Client: Which surface of the target does this nanobody cover?

Consultant: A patch of helices, strands and loops on an SMI1/KNR4 family protein from Micromonosporaceae, including its arginine-rich C-terminal stretch.

Client: Here is the target: MDDLTRADLENVLPREGFAPDSYRLHGGIGANECYVLDLGPAGLEVYYSERGMKGSLRVFRTEGEACTYFLELLRRDLTTRRQQ

And the starting nanobody: QVQLQESGGGLVQAGGSLRLSCAASGRSISSYIVGWYRQAPGKEREFVATIRRDGVTYYADSVKGRFTISRDNAKNTVYLQMNSLKPEDTAVYYCAAVNVSSGERRRRGPDSADYWGQGTQVTVSS

This is the structural model for those sequences.
């Protein structure tokens, strides 16, 4: 069983057709209207960034758990896909 | 305005097949991303499948190899062929559409699709 990493997602997300402006893999500075994965003080944070605020924040102990959750979060949201 | 109407649901025995239709009216959906979600009682809505304008598809792991999404732009309709149905596929199935061709910034999230159907019930008996 291979744990996903942020480096893996850098290849996977464009390949699966996610719009680049729908996600940030390395922190949310300046992010708006996108999903963010970032290393925080208590672990790996996954949230939706809106006007500088963290919505639906989840914190994960391992990068593998965070990346798995992040990929599924993007997959189940029709609004994250680019047209081509 | 686009209106979406699902059809094709019903009761089927495990191992059986159904084809759901999502018919659009009011406007062509040929430039839209269209997808299917499902929701069982007491559970959160979950993604099932999506098809892009260019025909590229994506599936939830739980349905890969069993379900096929397709579109017929001439009929303004998207289909979900469901084979090898299992009792855990029992749910209300919703069609949703997202227009991504505009230059406008858009809110994201599974509830942020531009249009939703009313749902069609699929029940798989063991």
């Amino acid at each position: 069983m291979d744990d996903l990493t942020r480096a893996d997602l850098e290849n996977v997300l464009p390949r699966e057709g996610f719009a680049p402006d729908s996600y940030r893999l390395h922190g949310g500075i300046g992010a708006n209207e996108c999903y963010v994965l970032d290393l925080g003080p208590a672990g790996l944070e996954v949230y939706y960034s809106e006007r500088g605020m963290k919505g639906s924040l989840r914190v994960f102990r391992t990068e593998g758990e965070a990346c798995t959750y992040f990929l599924e979060l993007l997959r189940r949201d029709l609004t994250t896909r680019r047209q081509q | 305005q686009v209106q979406l109407q699902e059809s094709g649901g019903g009761l089927v025995q495990a191992g059986g097949s159904l084809r759901l239709s999502c018919a659009a009216s009011g406007r062509s959906i040929s430039s839209y991303i269209v997808g299917w979600y499902r929701q069982a009682p007491g559970k959160e809505r979950e993604f099932v499948a999506t098809i892009r304008r260019d025909g590229v598809t994506y599936y939830a792991d739980s349905v890969k190899g069993r379900f096929t999404i397709s579109r017929d732009n001439a009929k303004n309709t998207v289909y979900l062929q469901m084979n090898s149905l299992k009792p855990e596929d029992t749910a209300v199935y919703y069609c949703a559409a997202v227009n991504v061709s505009s230059g406008e910034r858009r809110r994201r999230g599974p509830d942020s699709a531009d249009y939703w159907g009313q749902g069609t019930q699929v029940t798989v008996s063991s």

Consultant: Numbering runs sequentially along each chain, without an antibody scheme. All structures and effects here are a model's predictions, plausible but untested.

Client: What does S31N do in the binder's CDR1?

Consultant: Predicted binding is about the same. The backbone hydrogen bond to target Q83 disappears with nothing steady in its place, so it seems dispensable. The parent sequence, meaning the best design so far, stays.

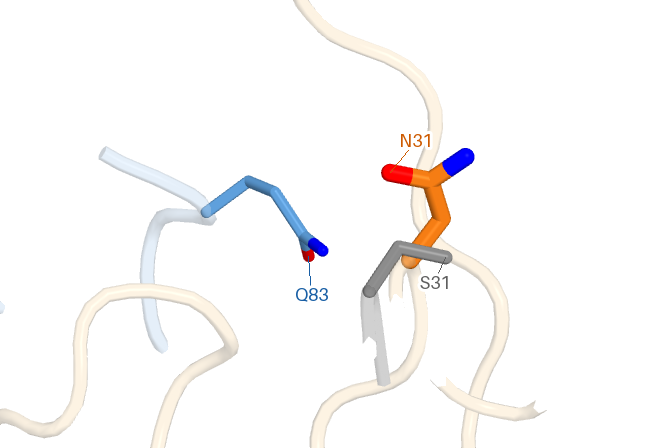
S31N beside target Q83, with the old side chain gray, the new one orange and the target blue. The close-ups each come from a single predicted structure, whose polar contacts are dashed; some don't hold up in repeat predictions, and the text doesn't count them.

Client: And R52L+S101T, in CDR2 and CDR3?

Consultant: This mutant is expected to be a far stronger binder and becomes the parent sequence. R52 lay against target Q84, whereas L52 rests on target R81 and R82. Leucine plausibly suits their hydrocarbon stems while removing a repelling charge. Binder E44 also gains a salt bridge to target R76. T101 gives up a faint contact with target Q83, but the substitutions' effects cannot be separated.

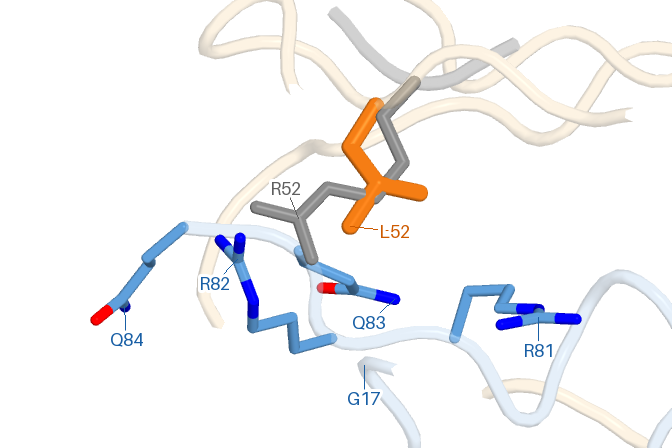
R52L among target G17, R81, R82, Q83 and Q84.

Client: What about V56Y+S112G, in the same two loops?

Consultant: A far weaker binder is expected. Y56 loses a light touch on target R82, and G112 loses the backbone-to-backbone hydrogen bond with target L78. Glycine may loosen CDR3, though the tyrosine could also contribute.

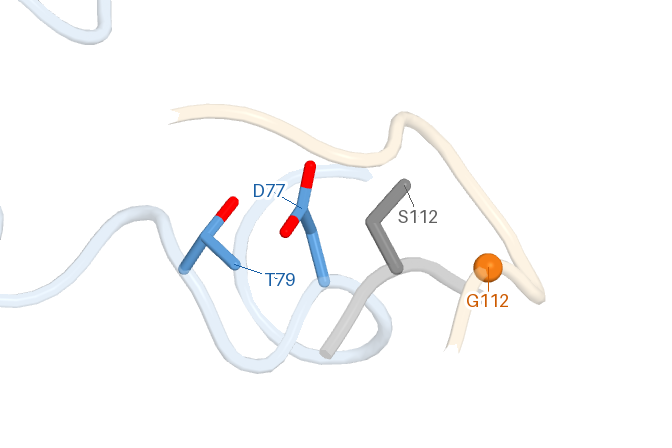
S112G near target D77 and T79.

Client: And S112D alone?

Consultant: It too is expected to bind far more weakly than the parent sequence. The bond to target L78 goes again, and binder R108 loses contacts with target D21, S22 and Y48. Serine probably supports a loop shape that neither replacement preserves.

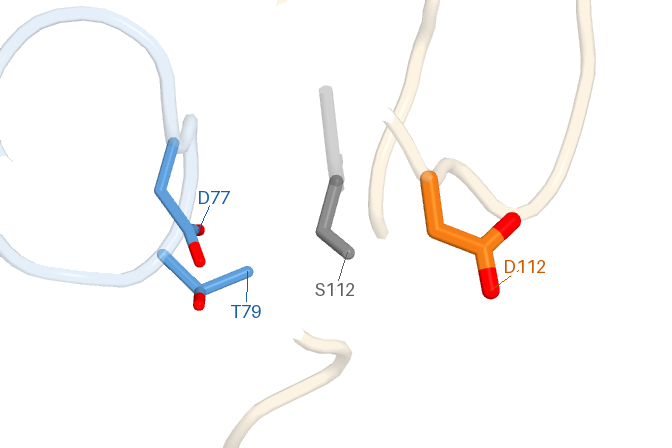
S112D near target D77 and T79.

Client: How does R108K fare in CDR3?

Consultant: Expected binding hardly changes. R108 forms a salt bridge with target D21, lies against S22, Y48 and T79, and hydrogen-bonds to the E33 and T79 backbones. Lysine merely grazes target Y48. However, binder R107 takes over D21 and S22, which may compensate. The parent sequence keeps R108.

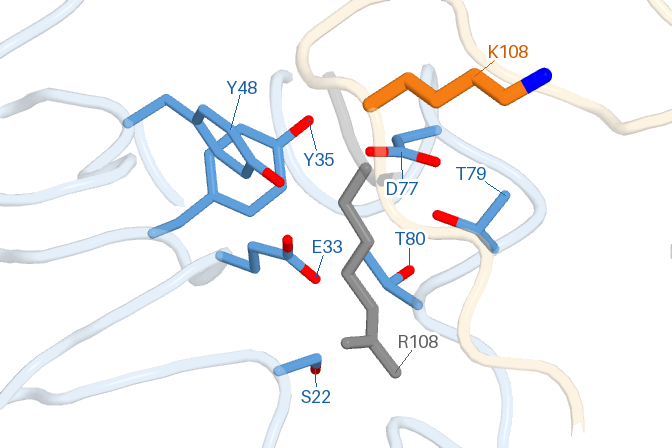
R108K with target S22, E33, Y35, Y48 and T79.

Client: What happens with G35A+A96I, in CDR1 and CDR3?

Consultant: The mutant is predicted to match the parent sequence and is not adopted. Both larger side chains settle against target L78, which the originals only brushed. There seems to be room for this hydrophobic bulk, but no evident reward.

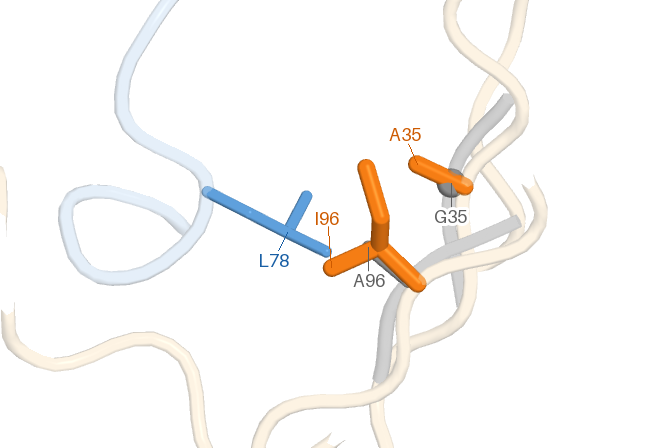
G35A+A96I around target L78.

Client: And V56W in CDR2?

Consultant: That is expected to be a weaker binder. Valine's glancing contact with target R82 gives way to equally marginal ones with R75 and R81. The large ring may find no pocket, though the contacts explain little.

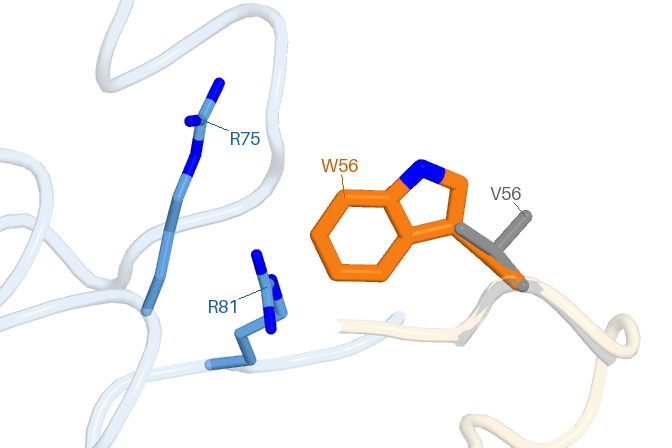
V56W near target R75 and R81, with the old binder overlaid on the new pose.

Client: What does P110A do to CDR3?

Consultant: It leaves predicted binding much as it was. Proline's packing against target Y35 and L73 is lost, while binder R105 gains a salt bridge to target D21. The ring appears nonessential, although the parent sequence retains it.

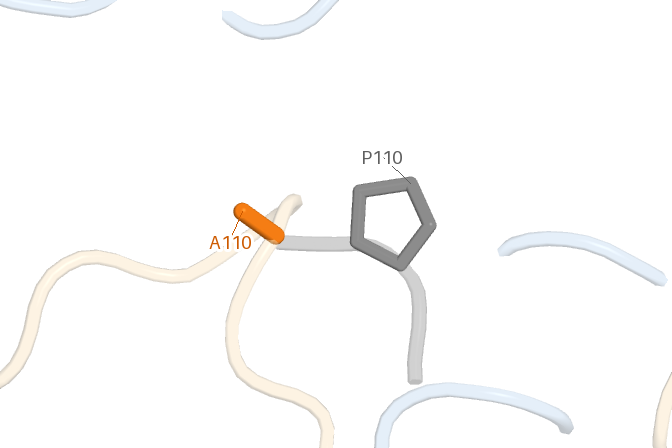
P110A, with the old binder overlaid on the new pose and no target residue close enough to draw.

Client: And R105S+R106K, earlier in that loop?

Consultant: Neither a stronger nor a weaker binder is expected, so both arginines stay. R105 only skims target N32, and R106 target E33 and Q83. Serine makes no steady contact and lysine just reaches target T79, so apparently little is at stake.

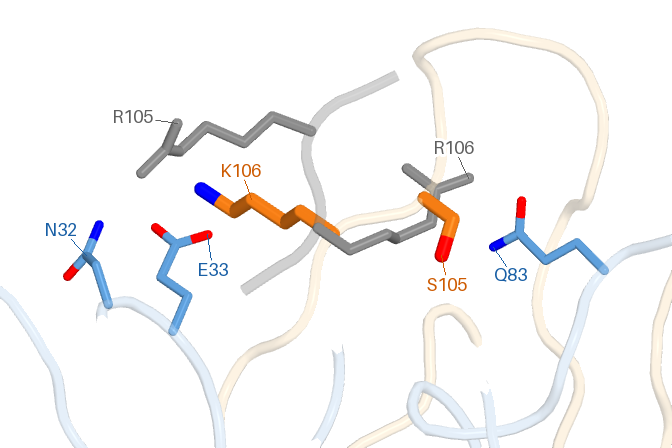
R105S+R106K near target N32, E33 and Q83.

Client: What about V100R, also in CDR3?

Consultant: A stronger binder is expected, and this becomes the parent sequence. Valine rested against target Q83. Arginine keeps that contact, adds a backbone hydrogen bond to it and also lies against target T79. With no new salt bridge, reach seems a likelier explanation than charge.

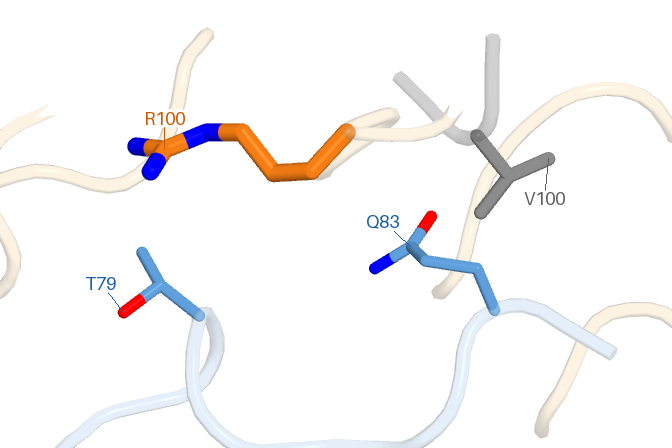
V100R with target T79 and Q83, the old binder overlaid on the new pose.

Client: How about R53Y in CDR2?

Consultant: This mutant is expected to bind more weakly. Where arginine scarcely met target Q83, tyrosine hydrogen-bonds to target R82 and presses against Q83 and Q84. But binder I33 loses its packing with Q83, R100 its hydrogen bond there, and Y37 its bond to the target L78 backbone. The local gains may come at those contacts' expense.

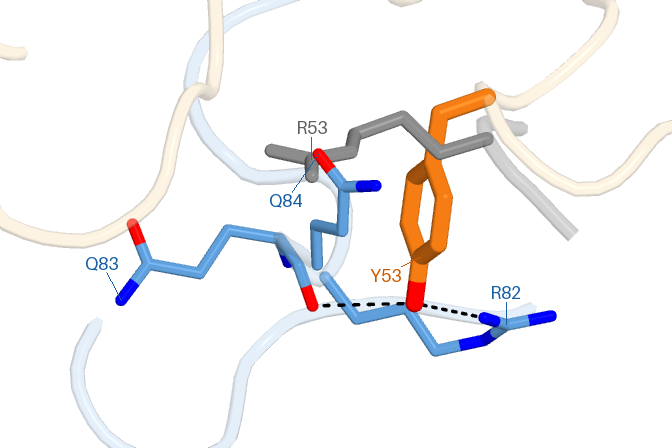
R53Y beside target R82, Q83 and Q84.

Client: And Y58E+R107K, in CDR2 and CDR3?

Consultant: Expect a far weaker binder. Y58 hydrogen-bonds to the target R15 backbone and covers E16 and G17. Glutamate gains a salt bridge to target R75 but puts its negative charge beside E16. K107 preserves the salt bridge to target E50, so suspicion falls on Y58E, without proof.

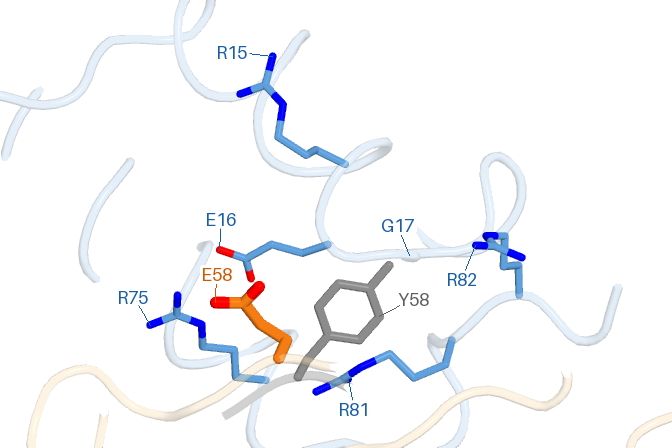
Y58E among target R15, E16, G17 and R75.

Client: What comes of A96R+A113L, toward the two ends of CDR3?

Consultant: Predicted binding falls sharply. The alanines lightly touched target L78 and T79, respectively. R96 reaches the target R76 backbone and lies against L78, while L113 has no steady partner. The pose shifts, and binder R107 and R108 lose their salt bridges. Crowding by either substitution could be responsible.

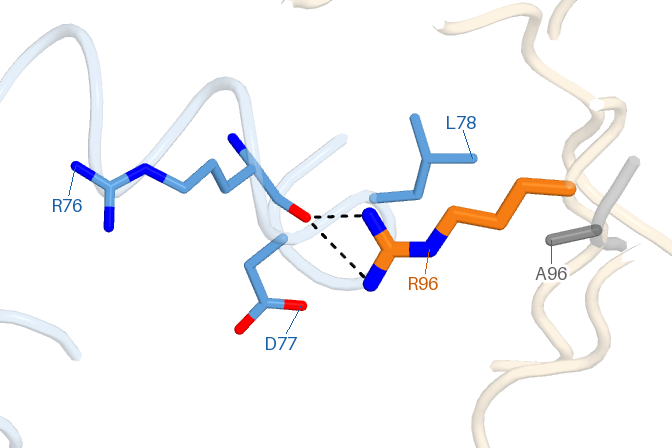
A96R beside target R76, D77 and L78.

Client: And P110E?

Consultant: It is expected to be a weaker binder. Like proline in this parent sequence, glutamate only brushes target Y35 and D77, but binder R107 and R108 lose their salt bridges to target E50 and D21. Since alanine was tolerated, an acid near D77 is a likelier problem than the missing ring.

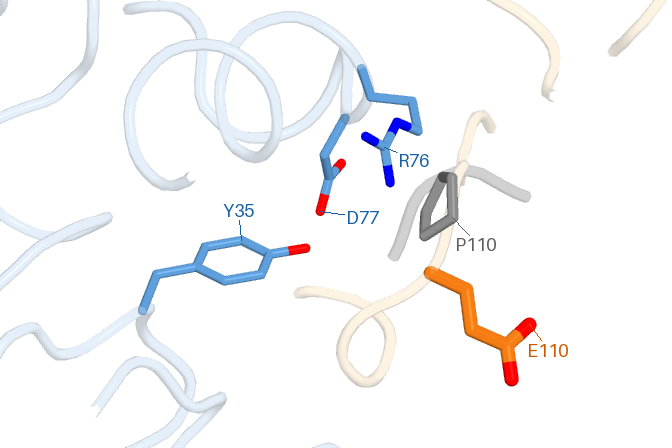
P110E near target Y35, R76 and D77.

Client: What does R108L give?

Consultant: A far weaker binder, by prediction. Leucine sits against target Y48 and E50 but cannot reproduce arginine's salt bridge to D21 or its side-chain hydrogen bonds. Binder R107 also loses its bridge to E50. Given that lysine was tolerated, positive charge seems important in this acidic patch.

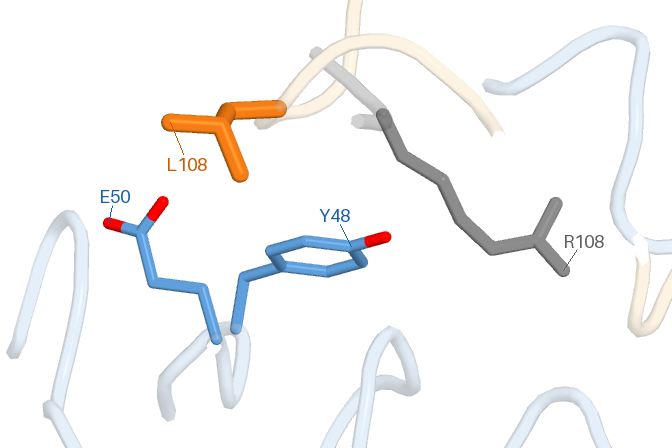
R108L with target Y48 and E50, the old binder overlaid on the new pose.

Client: And V56D?

Consultant: No real change in binding is expected, so valine stays. Aspartate turns a slight contact with target R82 into a salt bridge, and binder Y58 gains a hydrogen bond to R82. The cost of stripping water from the charges may cancel the benefit.

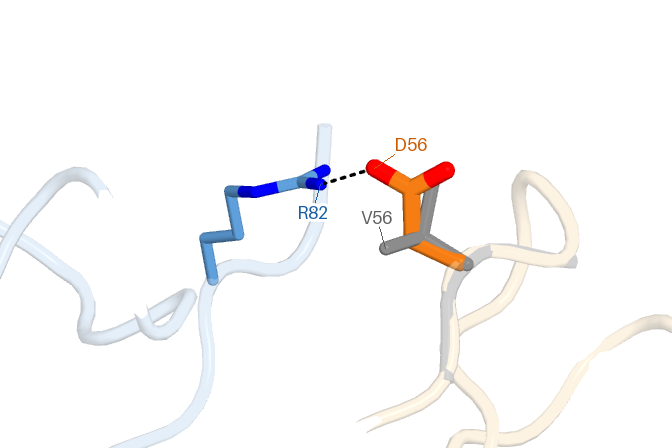
V56D beside target R82.

Client: What about I33W+A113I, in CDR1 and CDR3?

Consultant: This is expected to be a far weaker binder, and its position on the target is too uncertain to assign contacts. In the parent sequence, I33 nestles among target L78, R81 and Q83, while A113 grazes T79. Either replacement might be too bulky.

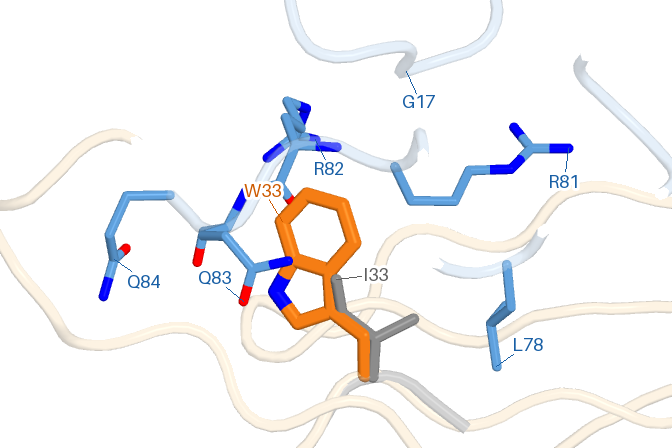
I33W overlaid on the earlier design's pose, near target L78, R81, R82 and Q83.

Client: And R106L in CDR3?

Consultant: Weaker binding is expected. Arginine skims target E33 and Y48, and leucine only E33, so direct contacts say little. The earlier mutant with lysine here held level, suggesting that positive charge near E33 helps.

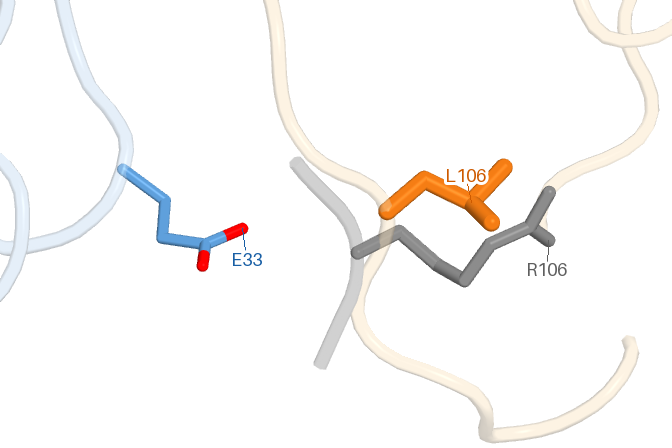
R106L near target E33.

Client: Which design comes out best overall?

Consultant: R52L+S101T+V100R, expected to be a far stronger binder than the starting nanobody, with a confidently modelled interface. Its sequence is: QVQLQESGGGLVQAGGSLRLSCAASGRSISSYIVGWYRQAPGKEREFVATILRDGVTYYADSVKGRFTISRDNAKNTVYLQMNSLKPEDTAVYYCAAVNRTSGERRRRGPDSADYWGQGTQVTVSS

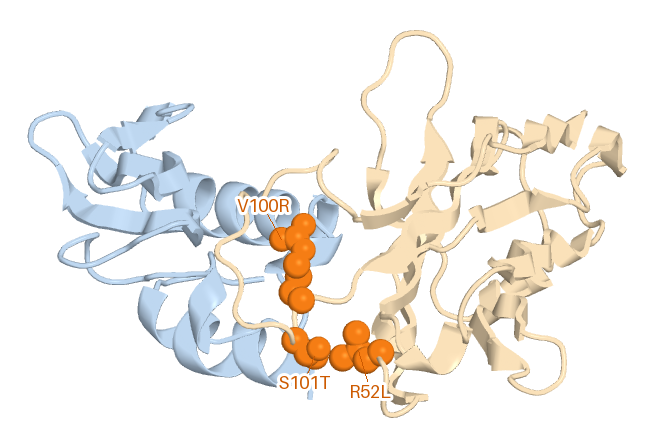
The whole final complex, with the target pale blue, the binder pale orange and the R52L+S101T+V100R side chains as orange spheres.

Client: So what does this target want from a binder?

Consultant: The predictions favor packing along target L78, T79 and R81 to Q83, supplied by the binder's hydrophobic I33, L52 and V98 and the long side chain of R100. Binder Y37 and Y58 add aromatic packing and hydrogen bonds to the target backbone, while acidic E44 and D54 pair with target R76 and R82. Facing target D21, E33 and E50, they favor positive side chains at binder positions 106 to 108, with serine kept at 112.

They disfavor acids at binder positions 110 and 112, leucine at 106 or 108, and large aromatics at 53 or 56. An acid at 58, arginine at 96 and extra bulk at 33 or 113 also look risky, though that evidence comes only from paired substitutions.